Nanobody substitutions against DNA topoisomerase

The target is DNA topoisomerase (ATP-hydrolyzing), possibly a single domain of it: MIQLFVAHRHEVLIRKTKYELQQAEKRAHILEGLIIALNNLDAVIELIRGSRTPEDARNGLINNFNLSEIQAKAILDLRLQKLTGLEMDKN

The starting nanobody, numbered sequentially rather than by an antibody scheme: QVQLQESGGGLVQAGGSLTLSCAVSGLTDDISAIGWFRQAPGKEREFVAAITWLLELTYYTDSVKGRFTISRDNAKNTVFLQMNSLKPEDTAVYYCAAQEFSFDGDYDDEDDYDYWGQGTQVTVSS

In silico complex, binder last:
Amino acid sequence: MIQLFVAHRHEVLIRKTKYELQQAEKRAHILEGLIIALNNLDAVIELIRGSRTPEDARNGLINNFNLSEIQAKAILDLRLQKLTGLEMDKN
Amino acid sequence: QVQLQESGGGLVQAGGSLTLSCAVSGLTDDISAIGWFRQAPGKEREFVAAITWLLELTYYTDSVKGRFTISRDNAKNTVFLQMNSLKPEDTAVYYCAAQEFSFDGDYDDEDDYDYWGQGTQVTVSS
């Protein structure tokens, strides 16, 4: 009885820890993409402004900067040509 | 088909706190941000706060900065608006909304939000 209870609690802890690790890895991957965009800021802005559709912009970012699809989507969400008066209080 | 359901509204005294929740279902690959808007009686709907889905960057209207915090629960596709130090002028129906990406879209413009919840009433008494 006690051994089964302890084993079950360990299994639950392992599953939670794997999930948290996966979330951290996803965030890190997205941030790596942001670093690439910031290091190539002028080229990224020019590519986005020259794109006819969001799909073309995503594909251009993927192909020209060796980014993943989720990284390209995150970069587009920065709205780099639209750095506005909205306050960004995260980061 | 994206669907949004607000909850957590109610009556609170000035200086108090409330947490609003927005449950998001039917997410598409094109959703860029979730926002909160509010409409007081006899006034136009106004921007309150937004959070980007992937980066979780946050934006606030000036009148709520330092008092409201928008956040997201990674596990549940739920967005929260923590409202502290509430004032009578915060009294409104609060709506959550979802924005699909567009090149010209602004996170603080209600016209750029494509999907809307039904609203939840927040009333702040003096």
């Amino acid at each position: 009885m006690i051994q089964l209870f302890v084993a079950h609690r360990h299994e639950v802890l392992i599953r939670k820890t794997k999930y948290e690790l996966q979330q951290a890895e996803k965030r890190a991957h997205i941030l790596e993409g942001l670093i690439i965009a910031l290091n190539n800021l002028d080229a990224v802005i020019e590519l986005i402004r020259g794109s006819r559709t969001p799909e073309d912009a995503r594909n251009g970012l993927i192909n020209n900067f060796n980014l993943s699809e989720i990284q390209a989507k995150a970069i587009l969400d920065l709205r780099l040509q639209k750095l506005t008066g909205l306050e960004m209080d995260k980061n | 088909q994206v669907q949004l359901q607000e909850s957590g509204g109610g009556l609170v005294q000035a200086g108090g706190s409330l947490t609003l929740s927005c449950a998001v279902s039917g997410l598409t690959d094109d959703i860029s941000a979730i926002g909160w808007f509010r409409q007081a009686p006899g006034k136009e709907r106004e921007f309150v706060a937004a959070i980007t889905w992937l980066l979780e960057l946050t934006y606030y209207t000036d009148s709520v900065k330092g008092r409201f915090t928008i956040s997201r629960d990674n596990a549940k596709n739920t967005v929260f608006l923590q409202m502290n130090s509430l004032k009578p002028e915060d009294t409104a129906v609060y709506y959550c909304a979802a924005q699909e990406f567009s090149f010209d879209g602004d996170y603080d413009d209600e016209d750029d939000y494509d999907y809307w919840g039904q609203g939840t009433q927040v009333t702040v008494s003096s």

All structures and effects described here are computed, and none has been measured by experiment.

Trial 1. Do S to N at position 32 and F to L at position 103 make the nanobody bind better? Prediction: No, it binds far worse. In the starting design, binder S32 in CDR1 hydrogen-bonds to target D77 and R79. Binder F103 in CDR3 rests against target I48, T53, P54 and A57, with a backbone bond to Q81. The variant has no reliable placement, so neither substitution can be singled out. The starting design remains the parent sequence, the best so far.

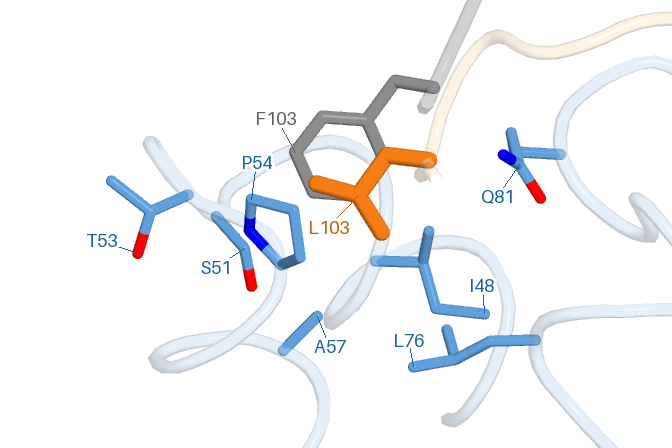
F to L at position 103 near target I48, T53, P54 and A57, with the old side chain gray, the new one orange and target residues blue. These views use one predicted model apiece and draw its polar contacts as dashes; the description keeps to bonds found in a majority of the models.

Trial 2. Is Y to T at position 107 neutral for binding? Prediction: No, it is strongly detrimental. Binder Y107 in CDR3 lies against target R79 and hydrogen-bonds to it and to the backbone of D77. Threonine keeps a hydroxyl but only grazes R79, probably because it lacks the reach. Binder S32 also loses its bond to target D77. The substitution is dropped.

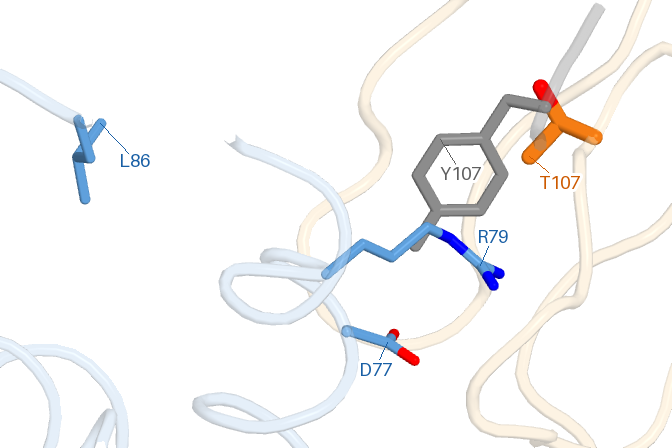
Y to T at position 107, with target D77, R79 and L86.

Trial 3. Is binding tighter, looser or the same with S to N at position 32 and F to Y at position 101? Prediction: Much looser. In the parent sequence, binder F101 in CDR3 packs against target P54, L76 and R79. The variant again cannot be placed with confidence and is discarded. Asparagine at 32 is common to trials 1 and 3, which makes it a suspect, though it is not tested alone.

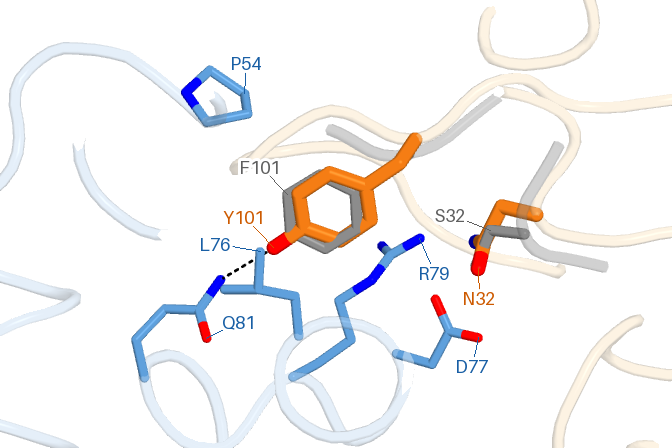
F to Y at position 101 and S to N at position 32, with target P54, L76, D77 and R79.

Trial 4. If we introduce D to F at position 30 and Y to W at position 59, should we expect improvement? Prediction: No, expect a steep decline. Binder D30 in CDR1 only brushes target R58, and binder Y59 in CDR2 has no lasting contact. With the bulkier residues, no dependable pose emerges. The old contacts do not explain so large an effect, and neither substitution is kept.

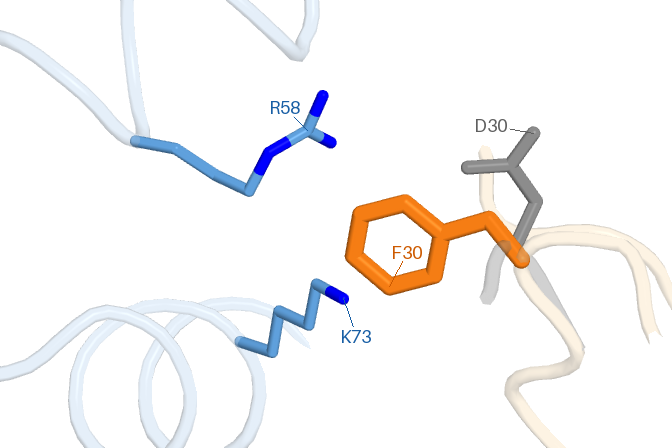
D to F at position 30, with the variant laid onto the earlier pose beside target R58 and K73.

Trial 5. With D to Y at position 29 and T to N at position 58, is the binder stronger or weaker than the parent sequence? Prediction: Neither, it binds about equally. Binder D29 in CDR1 hardly reaches target K73, whereas tyrosine packs against R58, E69 and K73 and hydrogen-bonds to them. Binder position 58 in CDR2 makes no stable contact either way. The added contacts bring no predicted gain, so the parent sequence stands.

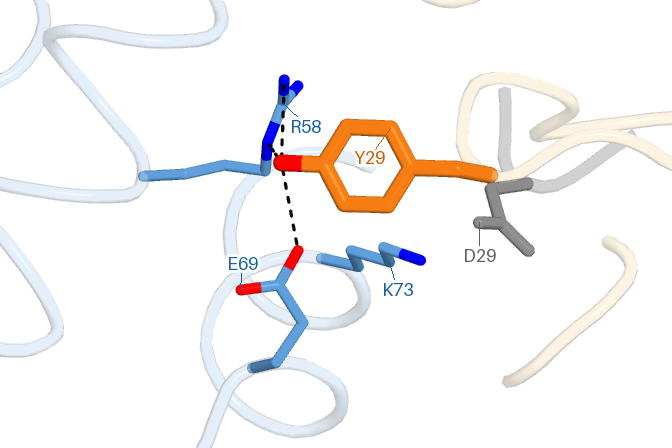
D to Y at position 29, with target R58, E69 and K73.

Trial 6. Does T to V at position 58 improve binding? Prediction: No, binding stays about the same. Valine replaces threonine's hydroxyl with a methyl group, and neither residue engages the target steadily, which probably explains the indifference. T58 stays in the binder.

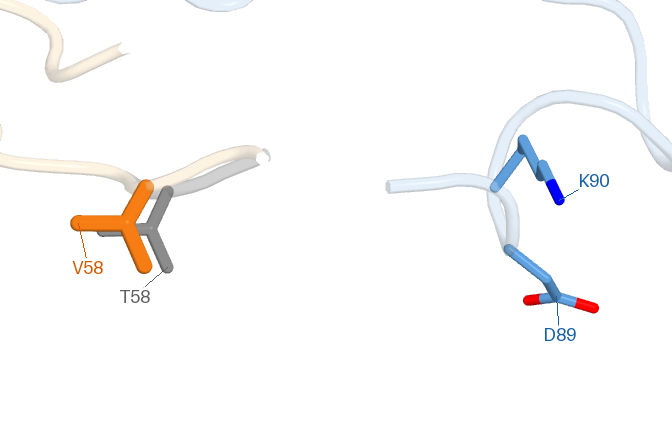
T to V at position 58, with target D89 and K90.

Trial 7. Are D to S at position 29 and D to N at position 30 neutral together? Prediction: No, they are very detrimental. Binder S29 loses the faint contact with target K73, and binder N30 skims P54 instead of R58. The pose shifts: binder S32 loses its bond to target D77, and binder L54 slides from target I70 and A74 onto D77. The acidic pair may help orient CDR1 toward nearby positive charges, although trial 5 tolerates losing D29. Both aspartates are retained.

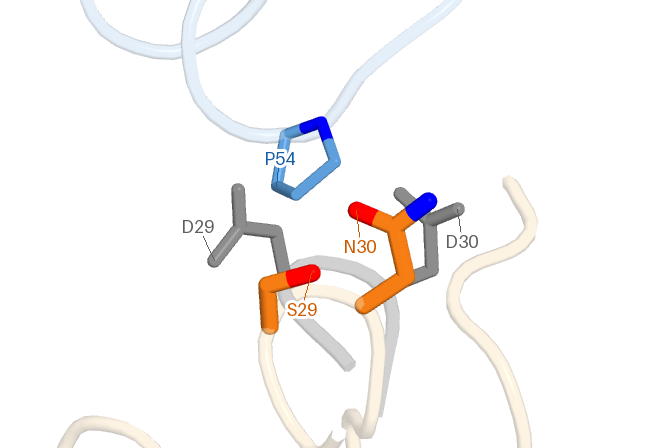
D to S at position 29 and D to N at position 30 near target P54, with the old binder laid onto the new pose.

Trial 8. What is the verdict on Y to L at position 107: tighter, looser or the same? Prediction: Far looser. Leucine cannot form the tyrosine's hydrogen bonds to target D77 and R79, and it scarcely meets R79. Taken with the threonine result, this suggests the site needs a long, flat ring and a hydroxyl together. Binder Y107 stays.

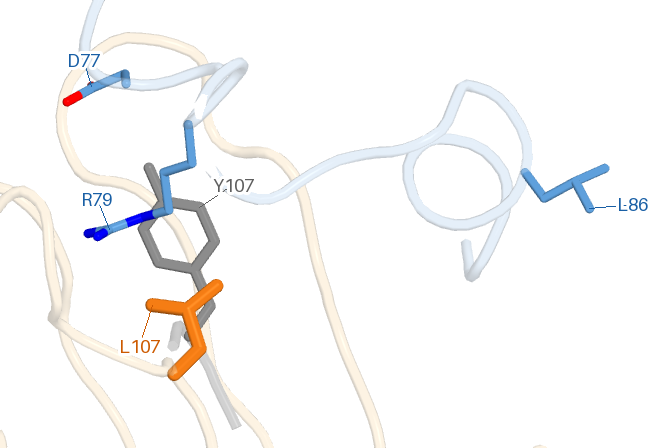
Y to L at position 107, with target D77, R79 and L86.

Trial 9. Should we expect L to I at position 54 to improve the binder? Prediction: Yes, improvement is expected. Binder L54 in CDR2 packs against target I70, K73 and A74, on a helix. Isoleucine keeps these contacts and also reaches target I30. It is the same size but branches closer to the backbone, which apparently suits this largely nonpolar patch. The variant becomes the parent sequence.

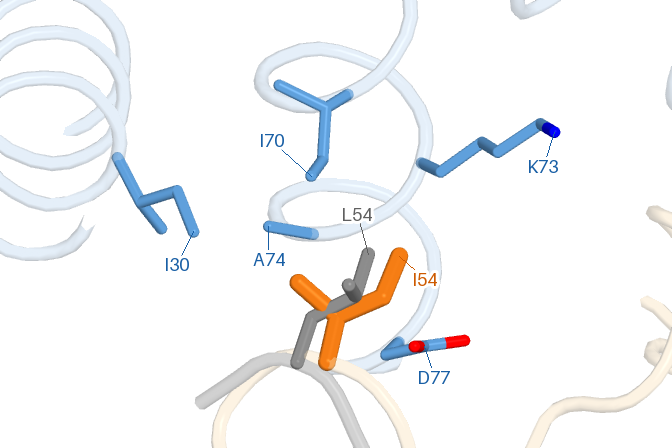
L to I at position 54, with target I30, I70, K73 and A74.

Trial 10. Does F to L at position 103 alone give a stronger or a weaker binder? Prediction: Neither, the two are about equivalent. Leucine gives up target I48 and A57, gains S51, and keeps T53, P54 and the backbone bond to Q81. An aromatic ring therefore seems unnecessary against this target loop, which adds to the suspicion of binder N32 in trial 1. The parent sequence is unchanged.

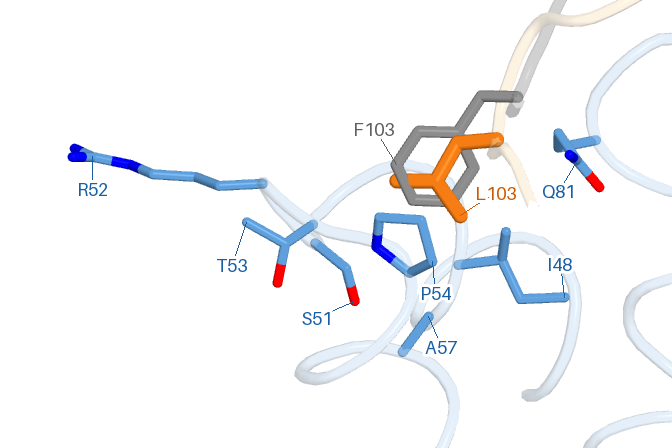
F to L at position 103, with target I48, S51, T53, P54, A57 and Q81.

Trial 11. Do L to W at position 57 and D to Q at position 104 make binding better? Prediction: No, it gets worse. Binder W57 in CDR2 packs against target L78, which leucine only grazes. Binder Q104 in CDR3 keeps the backbone bond to target K82 but removes a negative charge near that lysine. Either the lost charge or the added bulk could be responsible, and both substitutions are dropped.

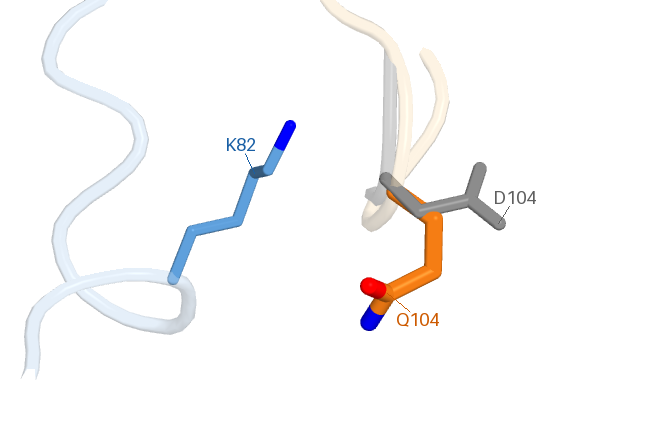
D to Q at position 104, with target K82.

Trial 12. Is combining F to D at position 101 with F to L at position 103 a neutral change? Prediction: No, it is beneficial. Binder D101 trades packing on target L76 and R79 for salt bridges with R58 and K73, while still touching P54. Binder L103 rests on target R52, T53 and P54. New hydrogen bonds join binder I31 to target K73 and binder S102 to target R79, though binder S32 lets go of R79. Since L103 alone is predicted to be neutral, the aspartate probably drives the gain, its salt bridges outweighing the like charge of nearby target D77. Both substitutions enter the parent sequence.

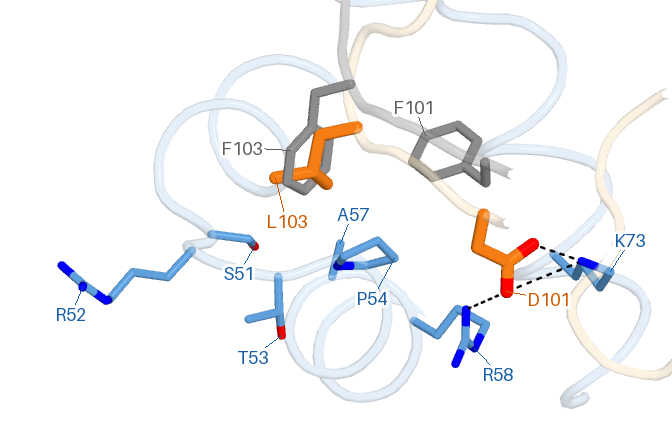
F to D at position 101 and F to L at position 103, with target R52, T53, P54, R58 and K73.

Trial 13. Does G to Y at position 105 leave binding tighter, looser or the same? Prediction: Looser. The backbone bond from this CDR3 position to target R79 survives, but the ring adds no contact. Binder I31, S32 and I54 lose their links to target K73, D77 and I30 respectively, while binder T52 moves against D77. Glycine's small size or flexibility may help the loops sit properly, and it is kept.

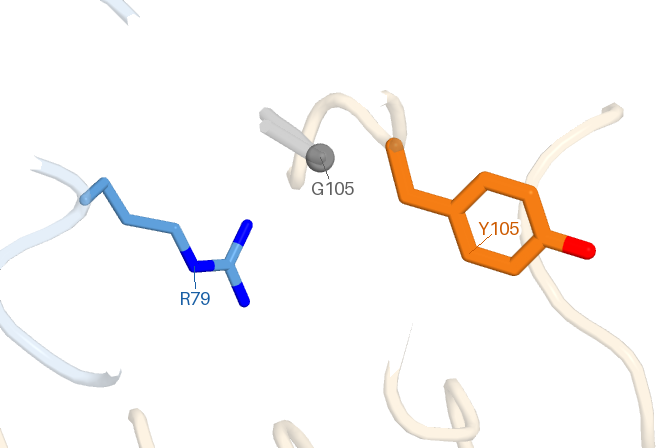
G to Y at position 105, with target R79.

Trial 14. If we introduce L to N at position 103 and D to E at position 106, should the binder improve? Prediction: No, expect a large decline. Binder N103 keeps the backbone bond to target Q81 but loses the packing on R52, T53 and P54. Binder E106 preserves the aspartate's salt bridge with target K82 and also packs against it. Lost nonpolar contact at 103 is the likelier cause, though the pairing leaves this unproven. Neither is carried forward.

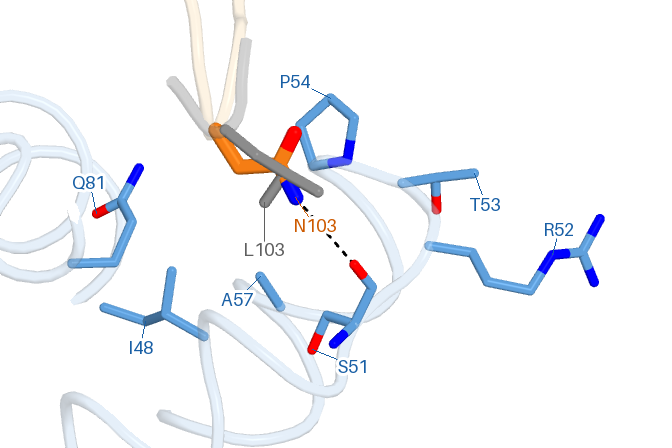
L to N at position 103, with target R52, T53, P54 and Q81.

Trial 15. Which describes S to H at position 102 with Y to H at position 107: a stronger binder or a weaker one? Prediction: A much weaker one. Binder H102 retains only the backbone bond to target R79. Binder H107 still packs on R79 but lacks the tyrosine's hydrogen bonds to it and to D77. This fits a need for tyrosine at 107, although position 102 may share the blame. The parent sequence stands.

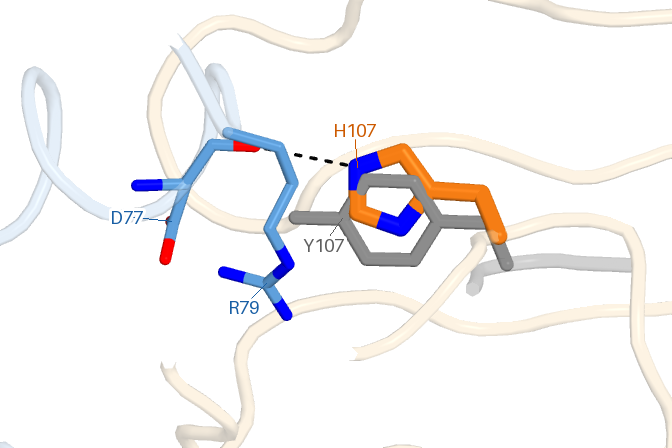
Y to H at position 107, with target D77 and R79.

Trial 16. Do D to F at position 101 and G to A at position 105 improve binding? Prediction: No, it is far worse. Binder F101 regains packing on target L76 and R79 but forfeits the salt bridges with R58 and K73. Binder A105 keeps its backbone bond to target R79, while binder S102 loses its own. Trials 12 and 13 suggest that either substitution could hurt, and both are discarded.

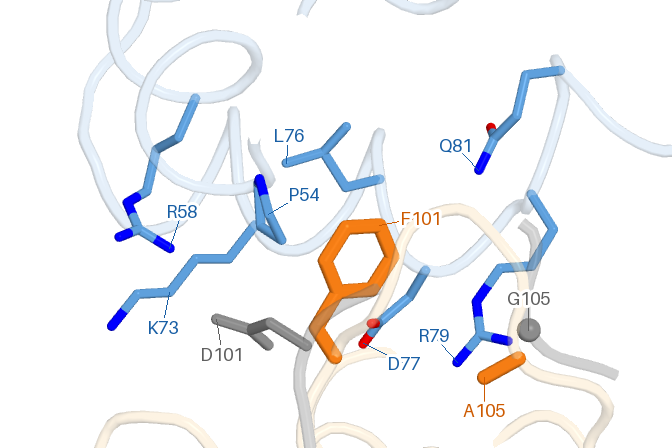
D to F at position 101 and G to A at position 105, with target P54, R58, K73, L76 and R79.

Trial 17. Is L to I at position 55 neutral for binding? Prediction: Yes, roughly neutral. Binder L55 in CDR2 packs against target L34, A74 and L78, whereas isoleucine holds only L78. That remaining nonpolar contact may be enough, but the swap that helps at position 54 offers no predicted benefit here. Leucine stays.

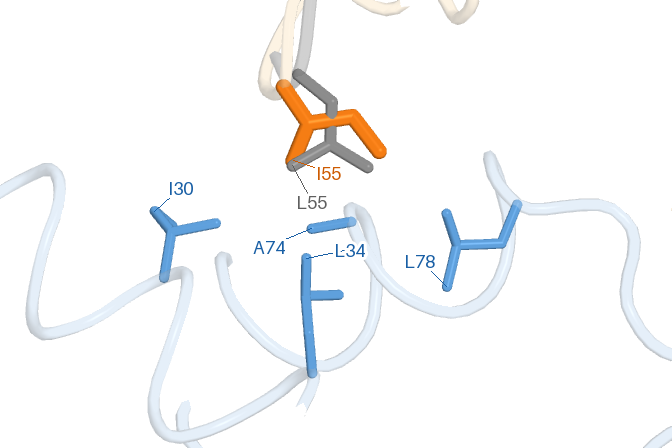
L to I at position 55, with target I30, L34, A74 and L78.

Trial 18. Tighter, looser or the same with S to D at position 102? Prediction: Looser. Aspartate might seem a natural partner for target R79, yet it forms no salt bridge and loses the serine's side-chain hydrogen bond. Binder I31, S32 and I54 also lose contact with target K73, D77 and I30 respectively. A small hydroxyl seems to fit better, so serine is kept.

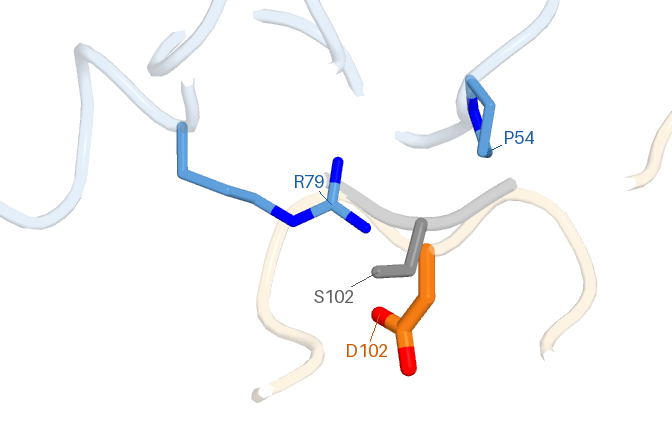
S to D at position 102, with target P54 and R79.

The best design overall comes from trial 12 and carries L to I at position 54, F to D at position 101 and F to L at position 103. It is predicted to bind better than the start, with moderate confidence in the modelled interface.

Its sequence is: QVQLQESGGGLVQAGGSLTLSCAVSGLTDDISAIGWFRQAPGKEREFVAAITWILELTYYTDSVKGRFTISRDNAKNTVFLQMNSLKPEDTAVYYCAAQEDSLDGDYDDEDDYDYWGQGTQVTVSS

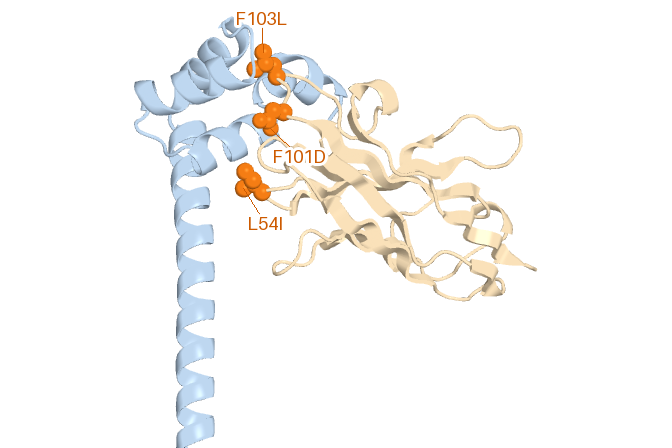
The final complex, with the target pale blue, the binder pale orange and the side chains that differ from the start as orange spheres.

The predictions favor a binder that surrounds target D77 and R79 with hydrogen bonds, using tyrosine at 107 and serines at 32 and 102, supported by binder Q99 and a glycine at 105. They favor aspartate at binder 101 to meet target R58 and K73, and an acidic residue at 106 accompanies target K82 in the best design. The nonpolar patches suit isoleucine at binder 54 against target I30, I70 and A74, leucine or isoleucine at 55 against target L78, and leucine or phenylalanine at 103 against target T53 and P54.

The predictions argue against replacing binder Y107, enlarging G105 or putting aspartate at 102. Paired substitutions also advise caution with asparagine at binder 32 or 103 and with removing D30. Extra contacts at the edge of the interface, as at binder 29, need not improve predicted binding.